Target, the protein translation factor SUI1 homolog from Liliopsida: MSDLDVQVPTAFDPFAEANAEDSGAGAGSKNYVHVRVQQRNGRKSLTTVQGLKKDYSYNKILKDLKKEFCCNGTVVQDPELGQVIQLQGDQRKNVATFLVQAGLAKKESIKIHGF

Starting nanobody, numbered sequentially along its chain: QLQLVESGGGLVQPGGSLRLSCEASGFSSGIHVYFWYRQAPGKQRELVAFINYLGDAEYADSVKGRFTISRDNAKNTVYLQMNSLRPEDTAIYYCVTDDVIILDIDVYWGKGTPVTVSS

The two are predicted to dock like this:
Amino acid sequence: MSDLDVQVPTAFDPFAEANAEDSGAGAGSKNYVHVRVQQRNGRKSLTTVQGLKKDYSYNKILKDLKKEFCCNGTVVQDPELGQVIQLQGDQRKNVATFLVQAGLAKKESIKIHGF
Amino acid sequence: QLQLVESGGGLVQPGGSLRLSCEASGFSSGIHVYFWYRQAPGKQRELVAFINYLGDAEYADSVKGRFTISRDNAKNTVYLQMNSLRPEDTAIYYCVTDDVIILDIDVYWGKGTPVTVSS
């Protein structure tokens, strides 16, 4: 969406729409960050974060998330999705807050999923 | 209490340079985004530059290549280096950040620092 964002400053890069990645195979203006929680193999819950900008330093983001949430986590490589952050526990609220606060995603571009 | 204090504004000739500083206090971490906005007399505020917590920056087309935003998390300070200044850069420059609760964004503005570029 073009120039309609006259709204109050957000915690996300307001210029990103003009520079949206075109190499994403026509993903255009629907570039969402997906935050999911799921139960896995009888283990504790797992929160995943998918769709952050490819150029971000995922290791730095993971380090700060683990510190802020006092949890374990890792970055996995997915052939289709790229890098995906995994965190122990149900961190959906914490992650969404962090992503907006840090200017890594717009509030409107974050999709929080149940399992 | 969250506060933003700008400094470094002043009078400068066209083609000159200024470095604006914004000191943030009351923030518990460096995990914040910062903006520089400006407002010229009789005009609406416009976004000039943005920097996320990773140090990734974006700029308005009107200042691209002339202005550089940067941050020093150890000093809780954000900077705007303004080079090749033009009369149309004359404005009050504001440092802006937000504090995010999941459904609400609280925006904090500095008081502004005036910049005058006069020929």
């Amino acid at each position: 969406m073009s120039d309609l964002d006259v709204q109050v400053p957000t915690a996300f890069d307001p210029f990103a729409e003009a520079n949206a990645e075109d190499s994403g195979a026509g993903a255009g203006s629907k570039n969402y960050v997906h935050v999911r929680v799921q139960q896995r193999n009888g283990r504790k819950s797992l929160t995943t974060v998918q769709g952050l900008k490819k150029d971000y330093s995922y290791n730095k983001i993971l380090k700060d998330l683990k510190k802020e949430f006092c949890c374990n986590g890792t970055v996995v490589q997915d052939p289709e999705l790229g890098q995906v952050i995994q965190l122990q526990g149900d961190q959906r609220k914490n992650v969404a807050t962090f992503l907006v606060q840090a200017g890594l995603a717009k509030k409107e571009s974050i999709k929080i999923h149940g399992f | 209490q969250l506060q933003l204090v700008e400094s470094g504004g002043g009078l400068v000739q066209p083609g000159g340079s200024l470095r604006l500083s914004c000191e943030a206090s009351g923030f518990s971490s460096g995990i914040h985004v910062y903006f520089w906005y400006r407002q010229a007399p009789g005009k609406q505020r416009e976004l000039v530059a943005f920097i996320n917590y990773l140090g990734d920056a974006e700029y308005a087309d009107s200042v691209k290549g002339r202005f550089t935003i940067s941050r020093d998390n150890a000093k809780n300070t954000v900077y705007l280096q303004m080079n090749s200044l033009r009369p149309e850069d004359t404005a009050i420059y504001y440092c802006v950040t937000d504090d995010v609760i999941i459904l609400d964004i609280d925006v904090y503005w500095g008081k502004g620092t005036p910049v005058t570029v006069s020929s």

All structures and effects on binding described here are computed predictions, not measurements.

## Variant 1

Q: In the binder's CDR2, Phe50 rests against target Phe12, Pro14 and Phe15, and Asn52 against target Gly103. What does F50P+N52R do?

A: It underperforms the starting design, the first reference, by a wide margin in silico. No reliable binding pose emerges. Losing the aromatic ring, constraining the backbone with proline or crowding target Gly103 could each be responsible.

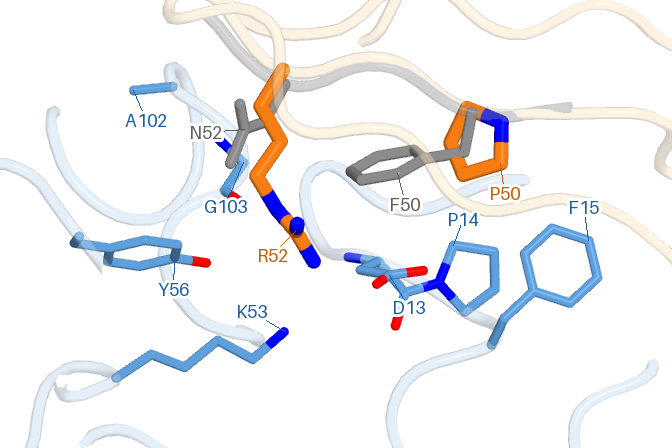
F50P+N52R, laid onto the reference pose near target Pro14, Phe15 and Gly103, with old side chains gray, new ones orange and target residues blue. Throughout, dashed lines are the polar contacts of just the one model drawn; some don't hold up in repeat predictions, and the text doesn't count them.

## Variant 2

Q: Binder Phe35 in CDR1 touches target Pro9. Binder Val100 in CDR3 touches the target's own Val100 and Gln101, with a backbone hydrogen bond to the latter. How does F35T+V100S fare?

A: The pair underperforms in silico and cannot be placed on the target with confidence. Both mutations trade a nonpolar side chain for a smaller polar one, which probably removes useful hydrophobic contact.

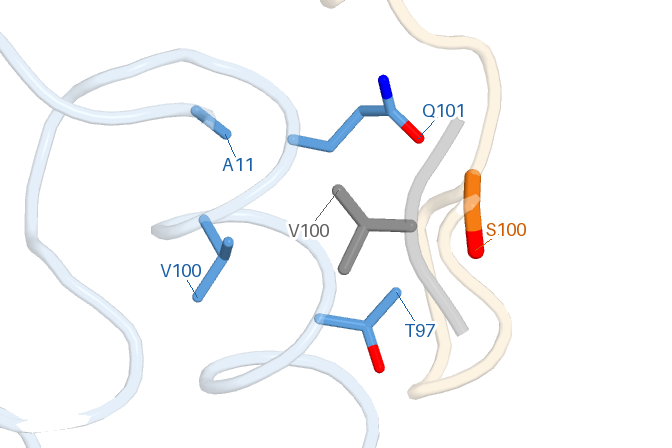
V100S, laid onto the reference pose, with target Thr97, Val100 and Gln101.

## Variant 3

Q: Binder Asp99 in CDR3 only grazes target Gln101. What follows when D99K reverses its charge?

A: This variant outperforms the reference in silico, and D99K is carried forward. Lysine makes the same marginal contact, so direct contacts do not explain the gain.

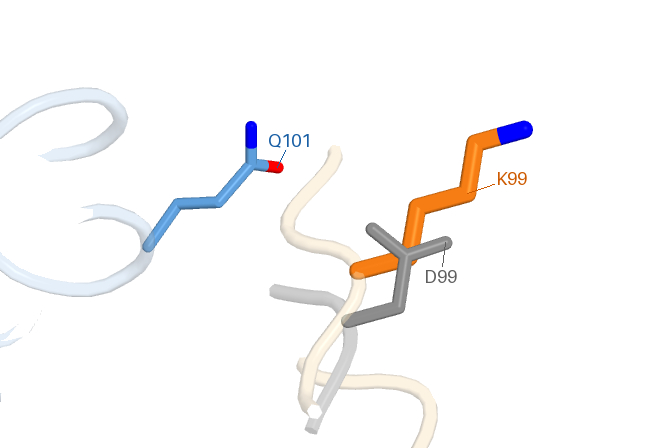
D99K beside target Gln101.

## Variant 4

Q: Binder Val100 now lies against target Thr97, Val100 and Gln101 and keeps its backbone hydrogen bond. What does V100Q do alone?

A: In silico, it underperforms. Glutamine retains only the contact with target Val100, and binder Ile31 and Val33 also lose their backbone hydrogen bonds to target Gln101. A compact nonpolar side chain seems to suit this helix surface better than a long polar one.

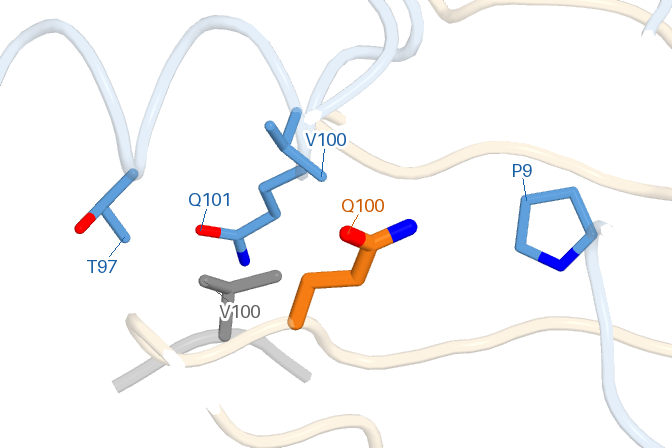
V100Q with target Thr97, Val100 and Gln101.

## Variant 5

Q: Binder Phe50 meets target Pro14 and Gly103, while Ile105 in CDR3 meets target Val100 and Lys107. What is the effect of F50W+I105D?

A: The variant underperforms in silico. The pose moves, tryptophan only brushes target Phe15 and Gly103, and aspartate finds no lasting partner, not even target Lys107. An oversized ring or the loss of isoleucine's nonpolar surface may be to blame.

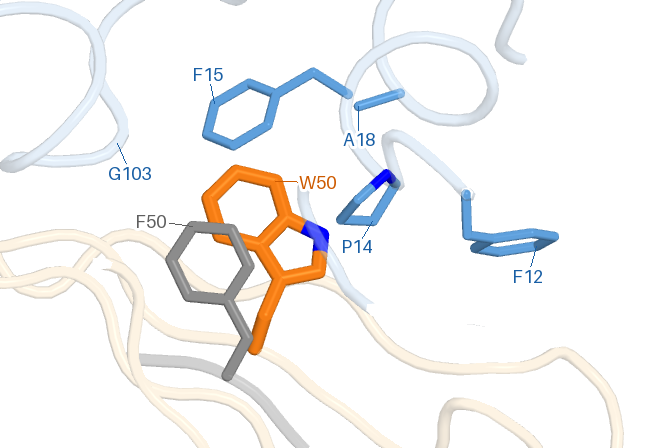
F50W among target Phe12, Pro14, Phe15 and Gly103.

## Variant 6

Q: In the reference, binder Phe35 contacts Val8 in the target's N-terminal loop. How does F35W compare?

A: The larger ring underperforms in silico. It contacts target Pro9 instead, while binder His32 and Val33 lose their interactions with target Gln101. The added bulk may push CDR1 away from the helix.

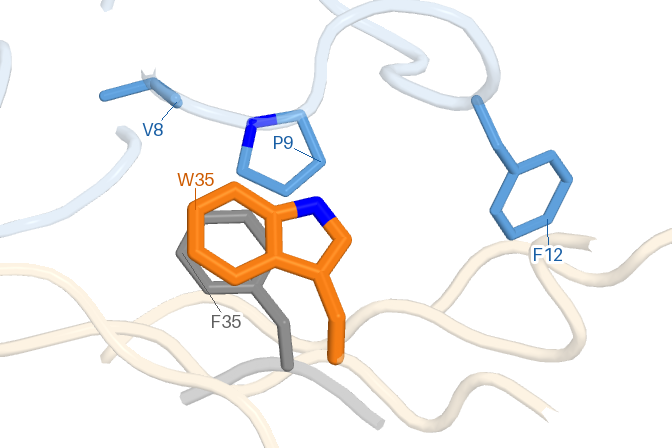
F35W with target Val8, Pro9 and Phe12.

## Variant 7

Q: Binder Tyr34 in CDR1 has no stable target contact, and Ile102 in CDR3 skims target Lys93 and Thr97. What comes of Y34M+I102D?

A: Together they outperform the reference in silico, and both are kept. Met34 still has no stable contact and Asp102 remains peripheral, but binder Leu103 gains a backbone hydrogen bond to target Thr97, and binder Tyr53 reaches target Lys60 and Ile61. Binder Ile31 loses contacts. A negative charge near target Lys93 plausibly helps, though neither mutation is tested alone.

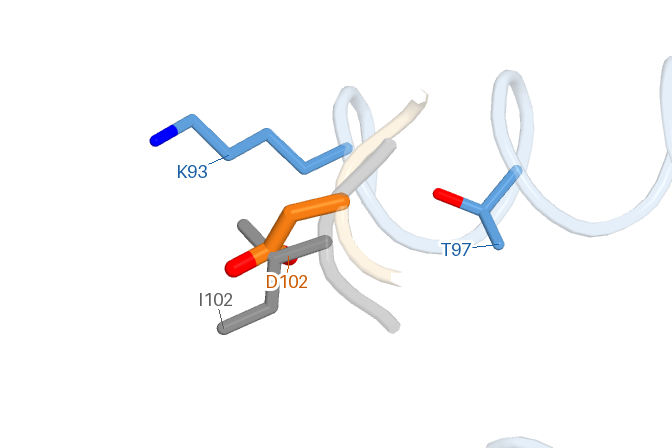
I102D near target Lys93 and Thr97.

## Variant 8

Q: Binder Asn52 sits against target Gly103, and its CDR2 neighbor Leu54 nestles among target Tyr56, Lys60, Ile61 and Leu104. What happens with N52Y+L54G?

A: It underperforms heavily in silico, with no dependable pose. Glycine removes the side chain that covers a largely hydrophobic patch, and tyrosine may be too large for position 52. Either could account for the result.

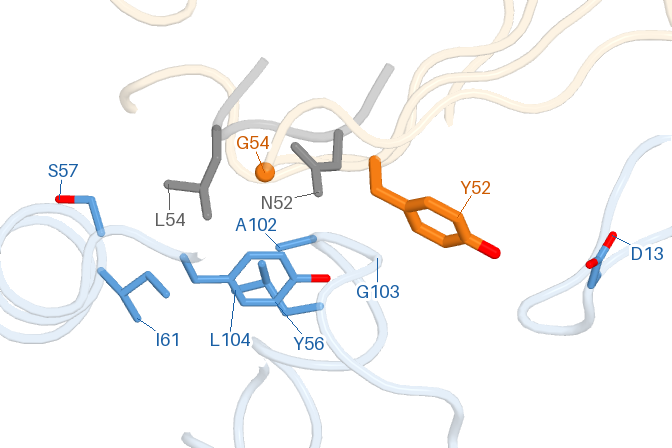
N52Y+L54G with target Tyr56, Ile61, Gly103 and Leu104.

## Variant 9

Q: Binder Val100 covers target Thr97, Val100 and Gln101, while binder Asp102 lies at the edge of target Lys93 and Thr97. How does V100T+D102L perform?

A: This pair underperforms by a large margin in silico. Threonine keeps the backbone hydrogen bond to target Gln101 but otherwise touches only target Thr97. Leucine merely grazes that residue, and binder Leu103 loses its bond to it. Added polarity at 100 and lost charge at 102 may both contribute.

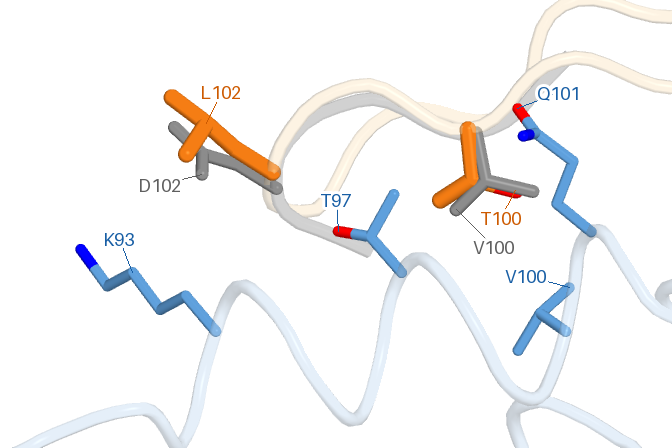
V100T+D102L with target Lys93, Thr97, Val100 and Gln101.

## Variant 10

Q: N52D keeps the shape of binder Asn52, which touches target Gly103, but adds a negative charge. What is the result?

A: Aspartate underperforms asparagine in silico. The contact with target Gly103 persists, so the contacts offer no explanation. One possibility is the cost of partly burying a charge without a partner.

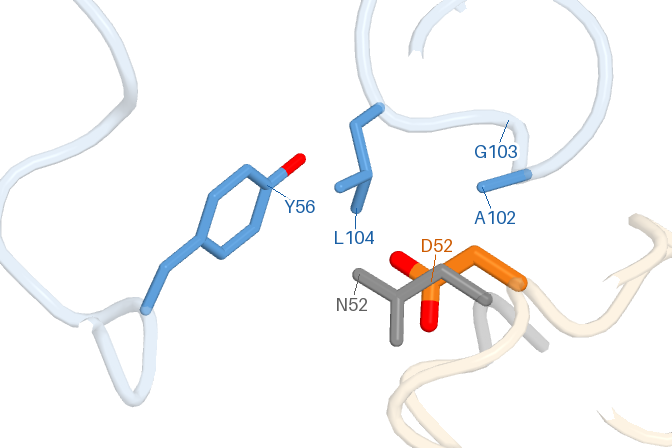
N52D beside target Ala102, Gly103 and Leu104.

## Variant 11

Q: Binder Ile31 in CDR1 now only brushes target Gln101 and Ala102, and binder Asn52 still meets target Gly103. What does I31L+N52T do?

A: In silico, the combination underperforms. Leucine reaches target Glu68, but threonine sits only loosely by target Ala102 and Gly103, and binder Leu103 loses its bond to target Thr97. Branched threonine may fit poorly here, although its effect cannot be separated from leucine's.

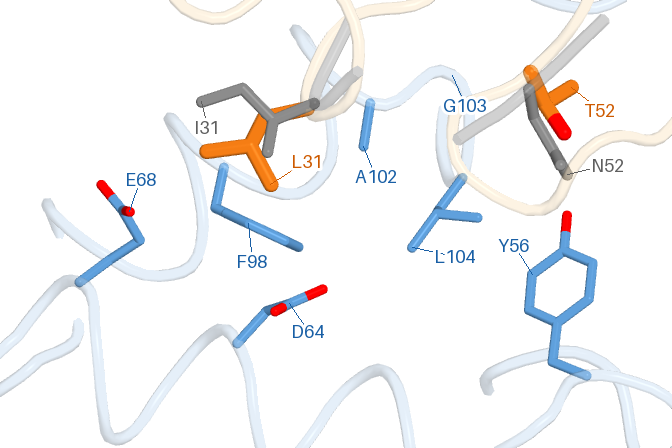
I31L+N52T with target Glu68, Ala102 and Gly103.

## Variant 12

Q: N52S shortens the binder side chain facing target Gly103 and leaves it neutral and polar. How does it compare?

A: It runs about level with the reference in silico and is not adopted. Serine lightly touches target Ala102, Gly103 and Leu104. Binder Ile31 gains contacts as binder Tyr53 and Leu54 lose some, and these changes may cancel.

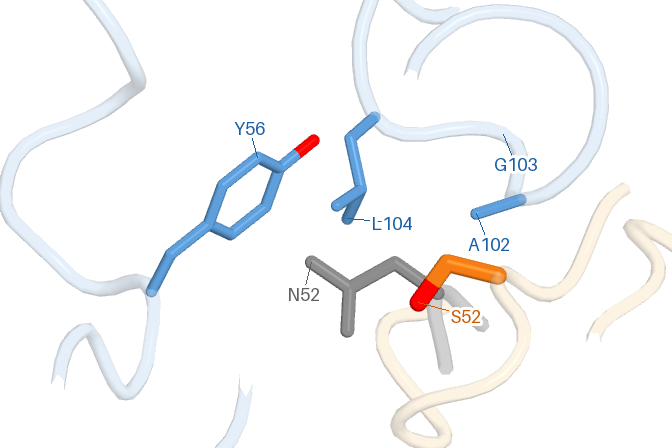
N52S beside target Ala102, Gly103 and Leu104.

## Variant 13

Q: Binder Tyr59 in CDR2 has a glancing contact with target Phe15, and binder Val100 lies on target Thr97, Val100 and Gln101. Where does Y59S+V100N land?

A: It underperforms the reference in silico. Neither new residue holds a steady contact, and the bond from binder Leu103 to target Thr97 disappears. Y59S may contribute, but the result fits the other polar replacements at position 100.

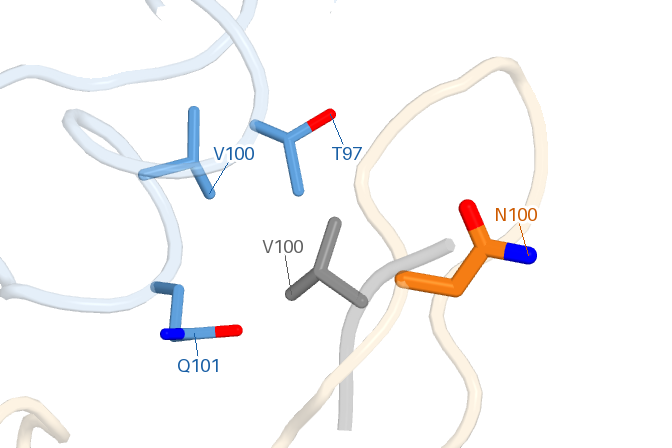
V100N with target Thr97, Val100 and Gln101.

## Variant 14

Q: Binder Ile31 makes only light contact with target Gln101 and Ala102, as does Asp98 in CDR3 with target Gln101. What is the effect of I31Y+D98I?

A: The variant outperforms in silico and becomes the reference. In a shifted pose, Tyr31 lies against target Asp64, Glu68 and Phe98, and Ile98 against target Val100 and Gln101. Binder His32 gains a hydrogen bond to target Gln101 and binder Asp102 a salt bridge to target Lys93, though the bond from binder Leu103 to target Thr97 is lost. Both new side chains probably cover the helices more fully, but their shares of the gain are unknown.

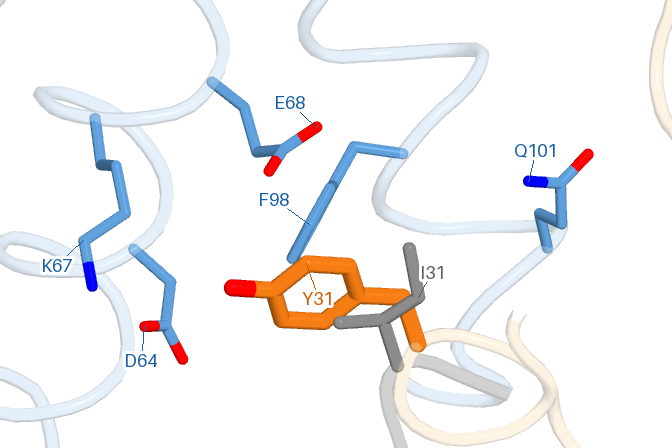
I31Y with target Asp64, Glu68 and Phe98.

## Variant 15

Q: Binder Val107 in CDR3 touches target Val8 and Pro9. What does V107L change?

A: Performance in silico is about the same, so valine stays. Leucine contacts only target Val8, which suggests that the exact fit here matters little.

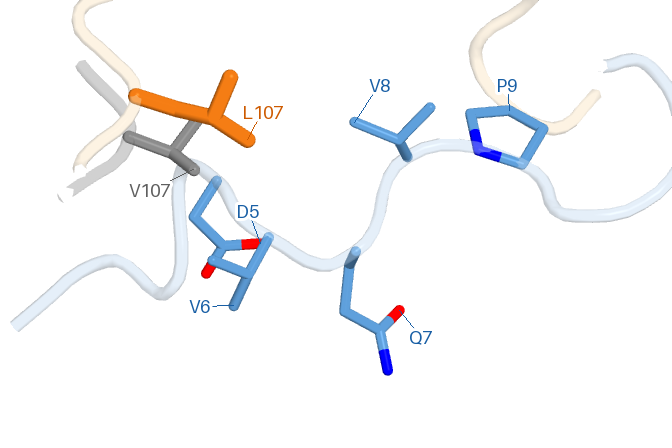
V107L near target Val8 and Pro9.

## Variant 16

Q: Binder Val33 in CDR1 touches target Ala102 and Gly103 and shares a main-chain hydrogen bond with target Gln101. Binder Val107 meets target Val8 and Pro9. How does V33W+V107S fare?

A: This pair underperforms in silico. Tryptophan keeps valine's interactions and adds target Pro14 and Phe15, but the pose moves and serine has no stable contact. The large ring may displace the binder, so a wider reach need not mean stronger predicted binding.

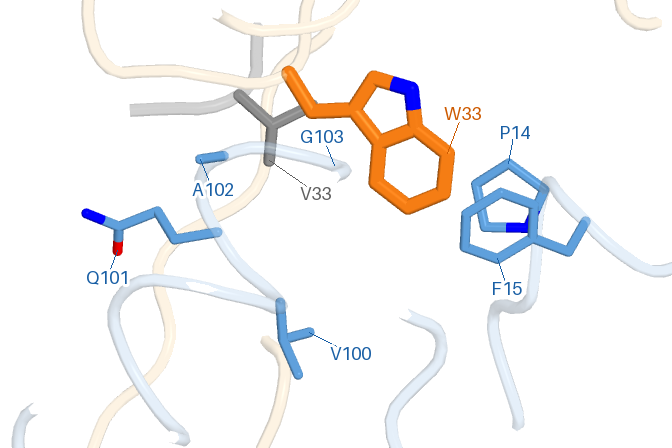
V33W with target Pro14, Phe15, Gln101, Ala102 and Gly103.

## Variant 17

Q: Binder Tyr31 rests on target Asp64, Glu68 and Phe98, and binder Val107 on target Val8 and Pro9. What happens with Y31F+V107P?

A: The variant roughly matches the reference in silico and is not carried forward. Phenylalanine keeps the same partners, while proline holds none. The ring at 31 appears to matter more than its hydroxyl, and the contacts at 107 look dispensable.

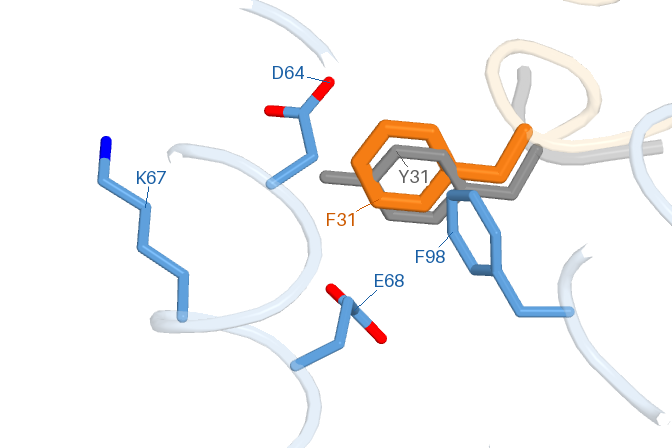
Y31F with target Asp64, Glu68 and Phe98.

## Variant 18

Q: Binder Tyr53 in CDR2 sits among target Ile61, Asp64, Phe98, Ala102 and Leu104. It hydrogen-bonds to target Asp64 and, backbone to backbone, to target Ala102. What does Y53F do?

A: Removing the hydroxyl makes the design underperform severely in silico. Phenylalanine keeps the backbone bond and still touches target Asp64 and Ala102, but loses the hydrogen bond to Asp64 and the contacts with target Ile61, Phe98 and Leu104. The hydroxyl probably holds the ring in place within this hydrophobic pocket.

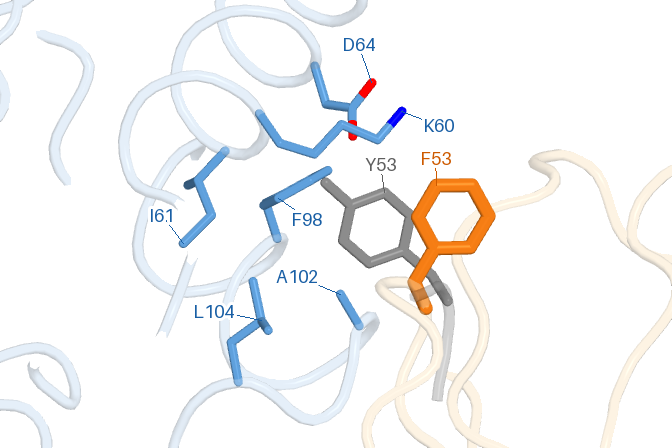
Y53F among target Ile61, Asp64, Phe98, Ala102 and Leu104.

## The resulting design

The best design is variant 14, which carries I31Y+Y34M+D98I+D99K+I102D and far outperforms the start in silico: QLQLVESGGGLVQPGGSLRLSCEASGFSSGYHVMFWYRQAPGKQRELVAFINYLGDAEYADSVKGRFTISRDNAKNTVYLQMNSLRPEDTAIYYCVTIKVIDLDIDVYWGKGTPVTVSS

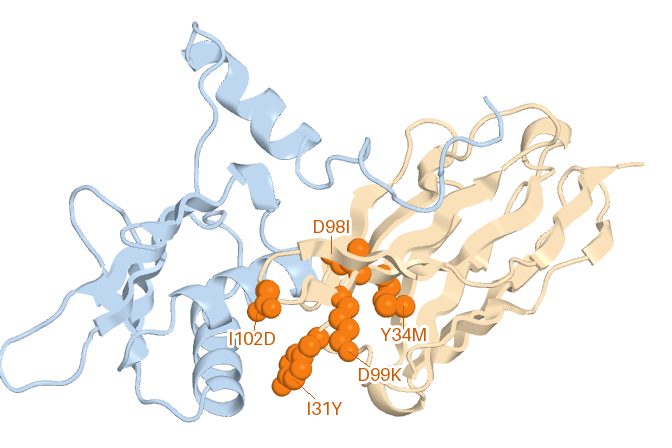
The whole final complex, with the target pale blue, the binder pale orange and the side chains that differ from the start as orange spheres.

## What the target wants

The predictions favor nonpolar side chains over the target's helices, secured by well-placed hydrogen bonds. The clearest preference is for tyrosine at binder position 53, bonded to target Asp64, followed by a compact nonpolar valine at binder position 100. Position 52 does best with a small neutral residue, asparagine or serine, and position 35 with phenylalanine over tryptophan. Target Gln101 is a hub, hydrogen-bonded by binder His32, Val33 and Val100.

Paired mutations give less certain support for an aromatic ring at binder position 31, isoleucine at 98 and aspartate at 102 facing target Lys93, and for keeping binder Phe50, Leu54 and Ile105. Lysine is favored over aspartate at binder position 99 for reasons the contacts do not show, while 107 tolerates leucine or proline.

On the binder, the predictions argue against removing the Tyr53 hydroxyl, placing polar residues at 100, adding charge or bulk at 52, and introducing tryptophan at 33, 35 or 50.